# Fitting a helical minibinder to a glyoxalase

The starting design is a 90-residue minibinder that rests three helices against its target, a glyoxalase. All structures and binding verdicts here come from computed predictions, not measurements.

Target sequence: MTDVSLITYTVTDLAAAKRFFGELIGAEPYADMPGYVGYRSGEIEIGLVPNAAKSEPDALPYWTVRDIAASVHALVDAGGTIVQEIRDVGYGLLVASVQDPNGAIVGLRQPPG

Starting binder: NEEEEEEERDRQFLRYVAQSVDWMLKQARKKLRNNPGLSPEERKREVQKMMQQLDNVRIVQQRQLAGSRYEREAKQLMNSLREQFQALEQ

Here is the predicted structure of the unmutated complex.
Amino acid sequence: MTDVSLITYTVTDLAAAKRFFGELIGAEPYADMPGYVGYRSGEIEIGLVPNAAKSEPDALPYWTVRDIAASVHALVDAGGTIVQEIRDVGYGLLVASVQDPNGAIVGLRQPPG
Amino acid sequence: NEEEEEEERDRQFLRYVAQSVDWMLKQARKKLRNNPGLSPEERKREVQKMMQQLDNVRIVQQRQLAGSRYEREAKQLMNSLREQFQALEQ
């Protein structure tokens, strides 16, 4: 079973985004740093990412999966195109991203075992 | 030019990573200092919750700096932070 666990929003004006998402979510951020502002909204975390590369999508949902290699393989078989290969971002936390045939991009994350 | 702009964006983001590491360590130490009566098991749980919050910082950092000349340094900063968090479980 997979679930969305994080949605990142790339933003150009972090202060404005904090006002907007703070109002929408109705909570203070759990992390408020120059390069990342994080909110909890129920079971999902919302991350604001300033100073992102222009090629980054405006919003990127990350799905938590149990076997990221199997998930990427299945998504490619379903017509997806790998955007970012599986990478270990530290201590066994694995991530990837895949674009669907219509251009939507999803992120995948596998927590360490 | 675009290459110089991309390089400066990556350099600035590495500075953000370093600031995030410092900020997170300060928050973790403050939380443990403010809760001196935690049992060893409660302390471990609180530290593990704070470490899980670092997962999203690492995800964002890797996405932003993947392929840049700063990728390894950023990874080392985040790994060092995780090691310091694990030490706080003691």
């Amino acid at each position: 079973m997979t679930d969305v666990s994080l949605i990142t929003y790339t933003v150009t004006d972090l202060a404005a985004a904090k006002r907007f998402f703070g109002e929408l979510i109705g909570a203070e951020p759990y992390a408020d740093m120059p390069g990342y502002v994080g909110y909890r909204s129920g079971e999902i975390e919302i991350g604001l990412v300033p100073n992102a590369a222009k090629s980054e999508p405006d919003a990127l949902p990350y799905w938590t999966v149990r076997d990221i290699a199997a998930s990427v393989h299945a998504l490619v078989d379903a017509g997806g195109t790998i955007v970012q290969e599986i990478r270990d971002v530290g201590y066994g936390l694995l991530v990837a991203s895949v674009q669907d045939p219509n251009g939507a991009i999803v992120g995948l994350r596998q927590p360490p075992g | 030019n675009e290459e110089e702009e991309e390089e400066e964006r990556d350099r600035q983001f590495l500075r953000y990573v370093a600031q995030s590491v410092d900020w997170m360590l300060k928050q973790a130490r403050k939380k443990l200092r403010n809760n001196p009566g935690l049992s060893p098991e409660e302390r471990k749980r609180e530290v593990q919750k704070m470490m899980q919050q670092l997962d999203n910082v690492r995800i964002v950092q890797q996405r932003q700096l993947a392929g840049s000349r700063y990728e390894r340094e950023a990874k080392q900063l985040m790994n060092s932070l995780r090691e310091q968090f694990q030490a706080l479980e003691q």

Helix 2 lies across the target's strands, setting binder Ile59 against target Tyr62, Leu93, Val95 and Arg109. Helix 1 runs past target Met33 and the loop carrying Asn51, while helix 3 reaches target Tyr91. Each round mutates the current lead, the best binder so far.

## Contacts along the three helices

Round 1 makes Tyr16→Arg + Asn56→Ser, and modelled binding moves neither up nor down. On helix 1, Arg16 only grazes target Pro34, where tyrosine packed against Pro34 and Gly35. On helix 2, Ser56 preserves the hydrogen bonds to target Glu45 and Arg109, so a smaller polar group seems adequate. The starting design remains the lead.

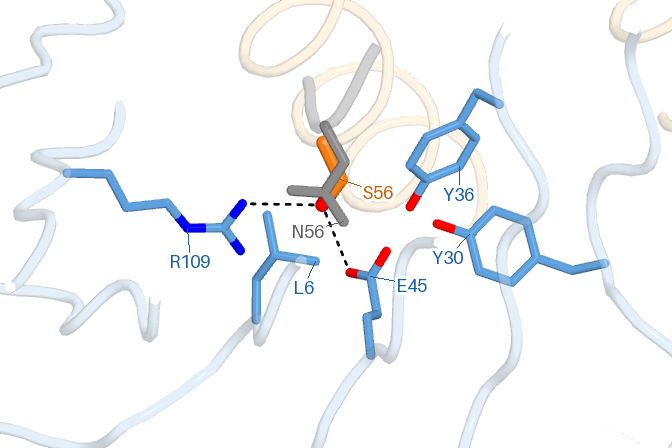
Asn56→Ser near target Leu6, Glu45 and Arg109, with the old side chain gray, the new one orange and target residues blue. These views use one predicted model apiece and draw its polar contacts as dashes; a bond that most other predictions lack is treated as absent in the text.

Round 2, Arg82→Ala on helix 3, probably leaves predicted affinity unchanged and is not kept. Alanine still touches target Tyr91, suggesting that arginine's length and charge add little.

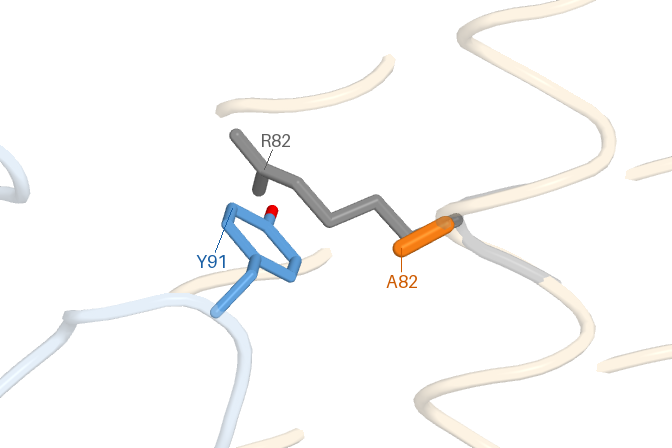
Arg82→Ala beside target Tyr91.

In round 3, Met24→Thr + Lys75→Arg is neutral for predicted binding. The shorter Thr24 on helix 1 nearly loses target Met33, and Arg75 on helix 3 finds no stable partner where lysine brushed target Asp88. Neither is adopted.

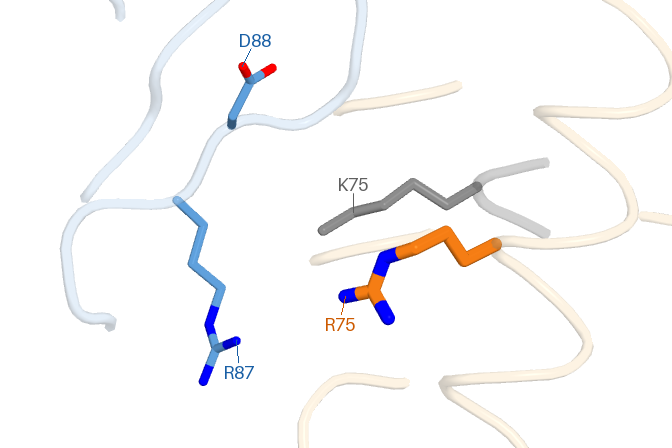
Lys75→Arg near target Arg87 and Asp88.

## The target's Asn51 loop and neighboring strands

Round 4 brings Phe13→Asn, and the binder is predicted to be far tighter. Phenylalanine, on helix 1, only skimmed target Gly35, Pro50 and Asn51. Asparagine hydrogen-bonds to both the backbone and side chain of Asn51, and binder Gln64 gains a bond to target Pro50's backbone. An amide can donate and accept hydrogen bonds, which likely suits this polar loop. This design becomes the current lead.

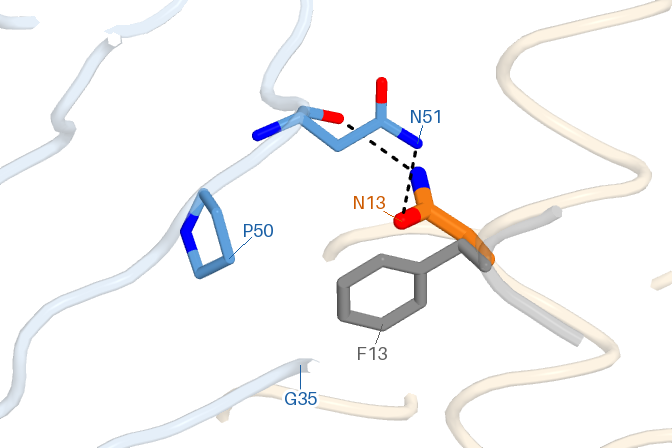
Phe13→Asn beside target Gly35, Pro50 and Asn51.

With Ile59→Gln in round 5, modelled binding falls. Glutamine hydrogen-bonds to target Arg109 and touches Val89, but loses Leu93. Placing a polar amide in this largely hydrophobic patch probably costs more than the new bond repays, and Ile59 stays.

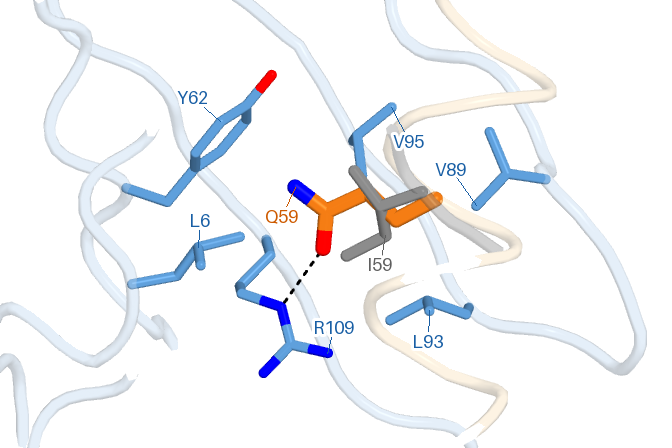
Ile59→Gln among target Tyr62, Val89, Leu93, Val95 and Arg109.

Round 6, Asp55→Gln + Arg63→Asn on helix 2, makes little apparent difference to predicted affinity. Gln55 replaces a salt bridge to target Arg109 with a hydrogen bond. Asn63 keeps the bond to target Tyr62 but loses Thr8, Glu56 and Leu60. The contacts do not explain why these losses are tolerated, and the lead stands.

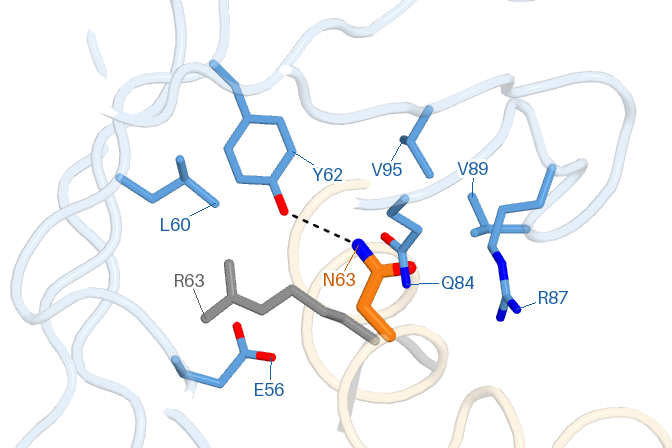
Arg63→Asn near target Glu56, Leu60 and Tyr62.

Gln53→Asp, on helix 2 in round 7, is also computed as neutral and is set aside. Glutamine hardly reached target Tyr30 and Arg40, whereas aspartate forms a salt bridge with Arg40. Such pairs compete with water, which may limit the benefit.

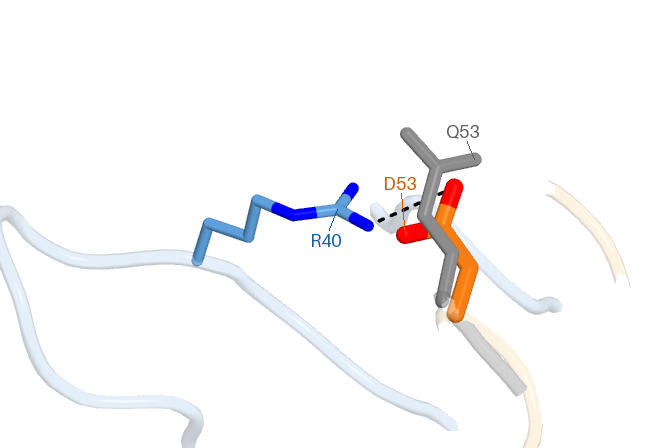
Gln53→Asp beside target Arg40.

Round 8 tries Arg9→Lys on helix 1, and the binder is predicted to be far looser. Lysine retains the charge and the contacts with target Ala52 and Ala53. However, the packing on target Asn51 disappears, as does the hydrogen bond to it from the binder's backbone. Arginine's broad, flat tip may help seat the helix against this loop, and Arg9 stays.

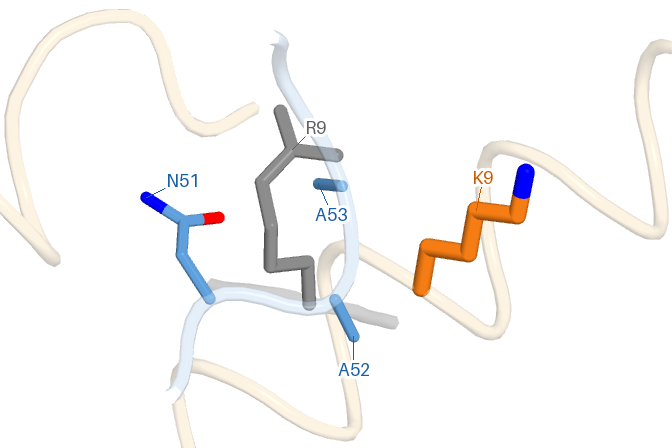
Arg9→Lys beside target Asn51, Ala52 and Ala53.

After Asn13→Phe + Arg82→Tyr in round 9, modelled binding drops steeply. Phe13 packs against target Val49 but forfeits the hydrogen bonds to Asn51, while Tyr82 touches target Tyr91 as arginine did. Undoing round 4 is the likely cause, though tyrosine's share cannot be separated. Both are discarded.

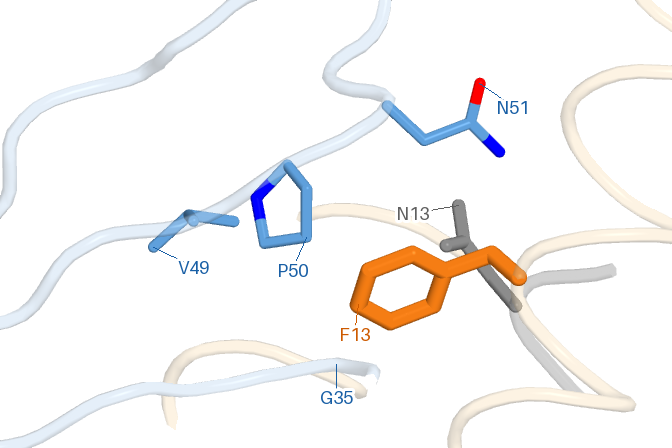
Asn13→Phe near target Val49, Pro50 and Asn51.

Round 10, Asp55→Arg, looks neutral for predicted affinity and is not kept. Arginine still packs on target Leu93 and trades the Arg109 salt bridge for one with target Glu45, while sitting near Arg109's like charge. Having both charges nearby may let this spot accept either sign.

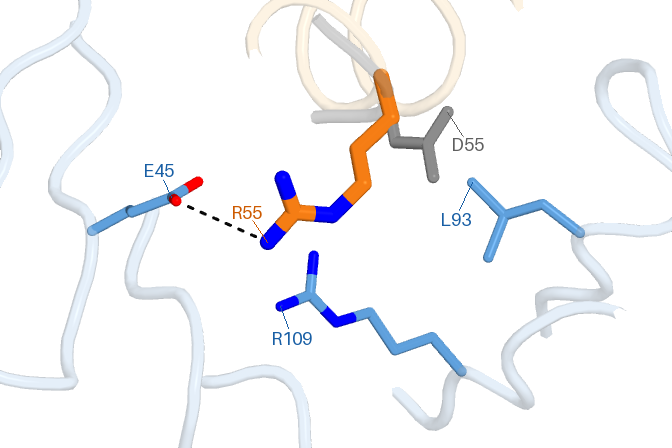
Asp55→Arg among target Glu45, Leu93 and Arg109.

In round 11, Asn13→Leu is a setback for predicted binding. Leucine is close to asparagine in size and still touches target Asn51, but its side chain cannot hydrogen-bond. Binder Gln64 also loses its bond to that residue's backbone. Filling the space seems insufficient, so Asn13 stays.

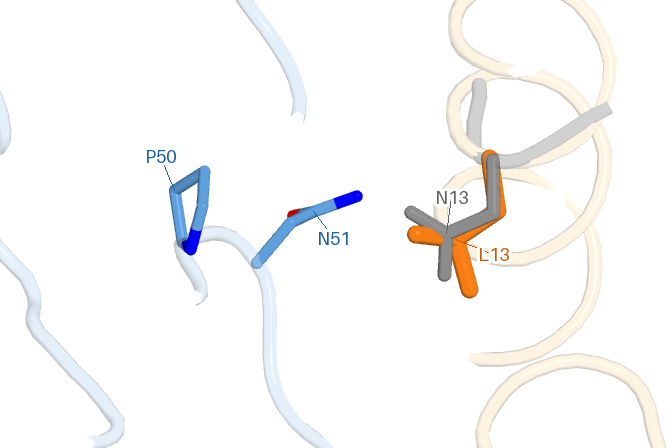
Asn13→Leu beside target Pro50 and Asn51.

Round 12 makes Gln62→Ser on helix 2, and the binder is predicted to be on par with the unchanged lead. Serine still touches target Val89 and exchanges a hydrogen bond to its backbone for one to target Arg87, plausibly an even trade.

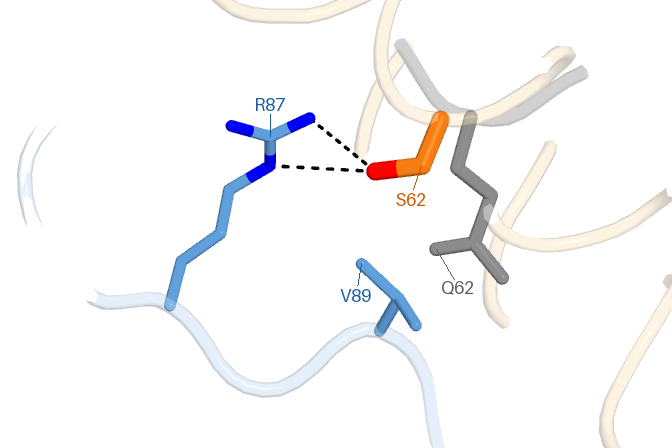
Gln62→Ser near target Arg87 and Val89.

## The target's Tyr91 and the wider rim

With Arg82→Phe in round 13, modelled binding rises, giving a new lead. Phenylalanine packs against target Tyr91, as arginine did, and neighboring binder Glu83 now both packs on and hydrogen-bonds to that tyrosine. A nonpolar ring may be a better partner than arginine or alanine. Whether tyrosine could serve too is unresolved, since round 9 also changed position 13.

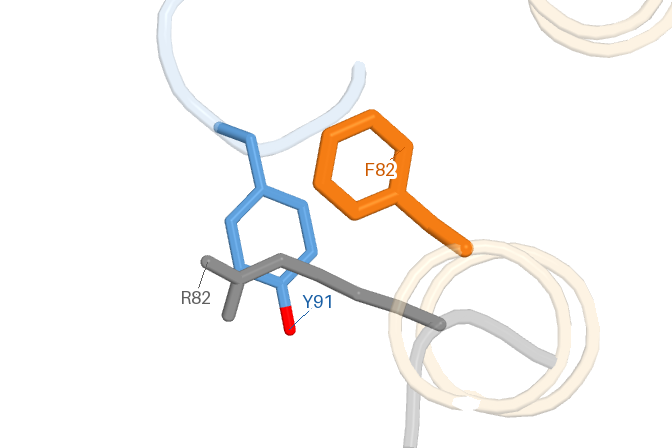
Arg82→Phe beside target Tyr91.

Round 14, Gln53→Asp + Gln62→Met, gives a predicted affinity gain, and both mutations enter the lead. Asp53 keeps contact with target Tyr30 and forms a salt bridge with Arg40, despite the nearby negative Glu45. Met62 gives up the hydrogen bond to target Val89's backbone but offers Val89 a hydrophobic partner. Binder Trp23 also gains a bond to target Asp32's backbone. Asp53 alone was neutral in an earlier lead, which hints at methionine or the combination, but Met62 is never tested alone.

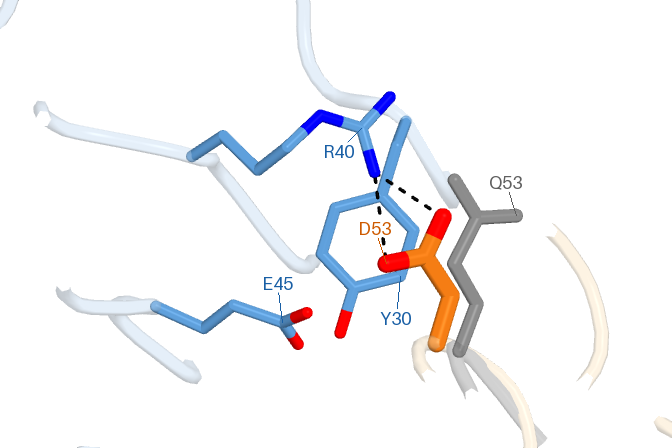
Gln53→Asp among target Tyr30, Arg40 and Glu45.

Trp23→His, on helix 1 in round 15, is neutral for predicted binding. The smaller ring keeps target Met33 but loses Ala31 and Asp32, including that backbone bond, so those contacts appear dispensable. The lead retains tryptophan.

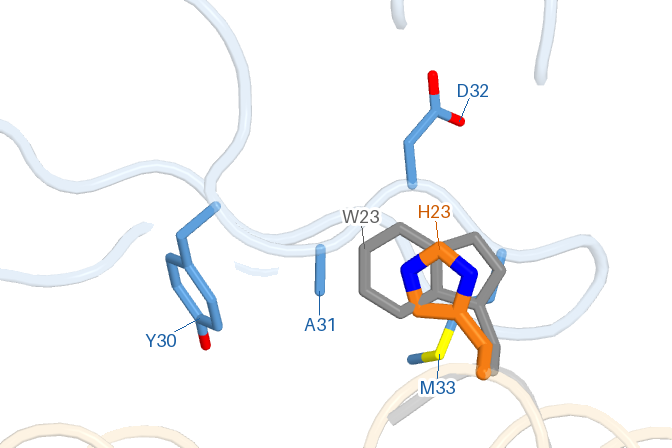
Trp23→His beside target Ala31, Asp32 and Met33.

Round 16 tries Asn79→Gly on helix 3, and the binder is predicted to be looser. Glycine's backbone hydrogen-bonds to target Tyr91, but the side-chain packing is gone, and binder Glu83 stops packing there too. Glycine also tends to destabilize helices, which may add to the cost. Asn79 stays.

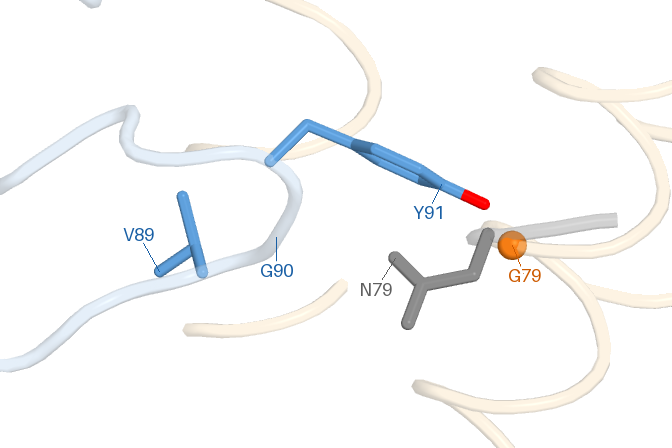
Asn79→Gly near target Val89, Gly90 and Tyr91.

Round 17 repeats Asn13→Leu in the updated lead, and modelled binding again falls. Leucine merely packs against target Asn51, and binder Arg9 and Gln64 lose their hydrogen bonds to it as well. Asn13 seems to support a small network around the loop, and it is retained.

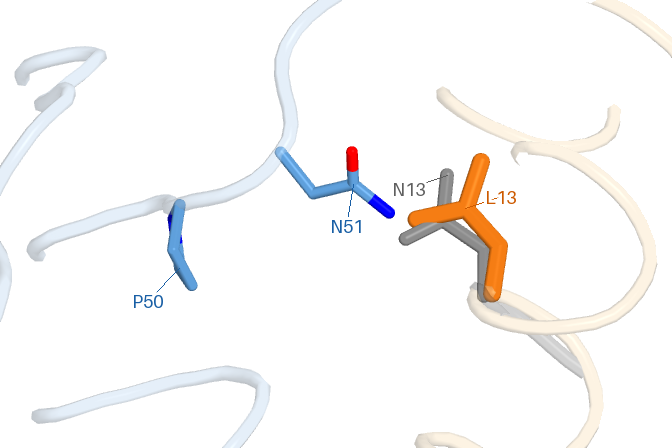
Asn13→Leu next to target Pro50 and Asn51.

## What this glyoxalase wants from a binder

The best design carries Phe13→Asn + Gln53→Asp + Gln62→Met + Arg82→Phe. Its interface is modelled with confidence, and it is predicted to bind far better than the start.

Final binder: NEEEEEEERDRQNLRYVAQSVDWMLKQARKKLRNNPGLSPEERKREVQKMMQDLDNVRIVQMRQLAGSRYEREAKQLMNSLFEQFQALEQ

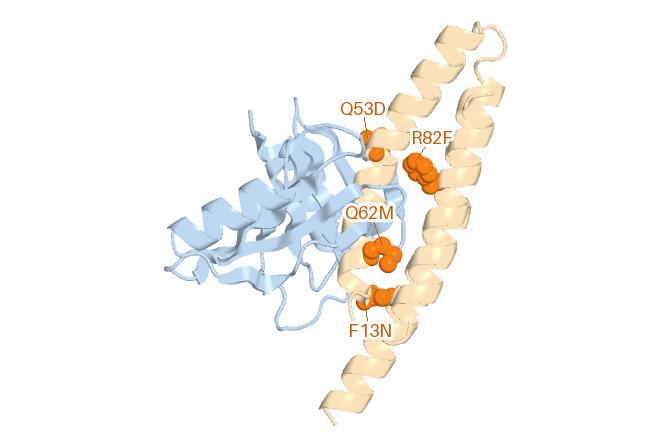
The final complex, with the target pale blue, the binder pale orange and side chains that differ from the start as orange spheres.

The predictions most strongly favor a precise fit at the target's Asn51 loop: a hydrogen-bonding amide at binder position 13 and arginine at 9. They also favor hydrophobic isoleucine at binder position 59, against target Tyr62, Leu93 and Val95. Around target Tyr91, they prefer phenylalanine at binder position 82 and a packing side chain such as asparagine at 79. Binder Asp53 and Met62, facing target Arg40 and Val89, are supported only as a pair.

Binder positions 23 and 55 appear tolerant, and an added salt bridge does not guarantee a predicted gain. The choices to avoid, by these predictions, are a hydrophobic residue at binder position 13, lysine at 9, polar glutamine at 59 and glycine at 79.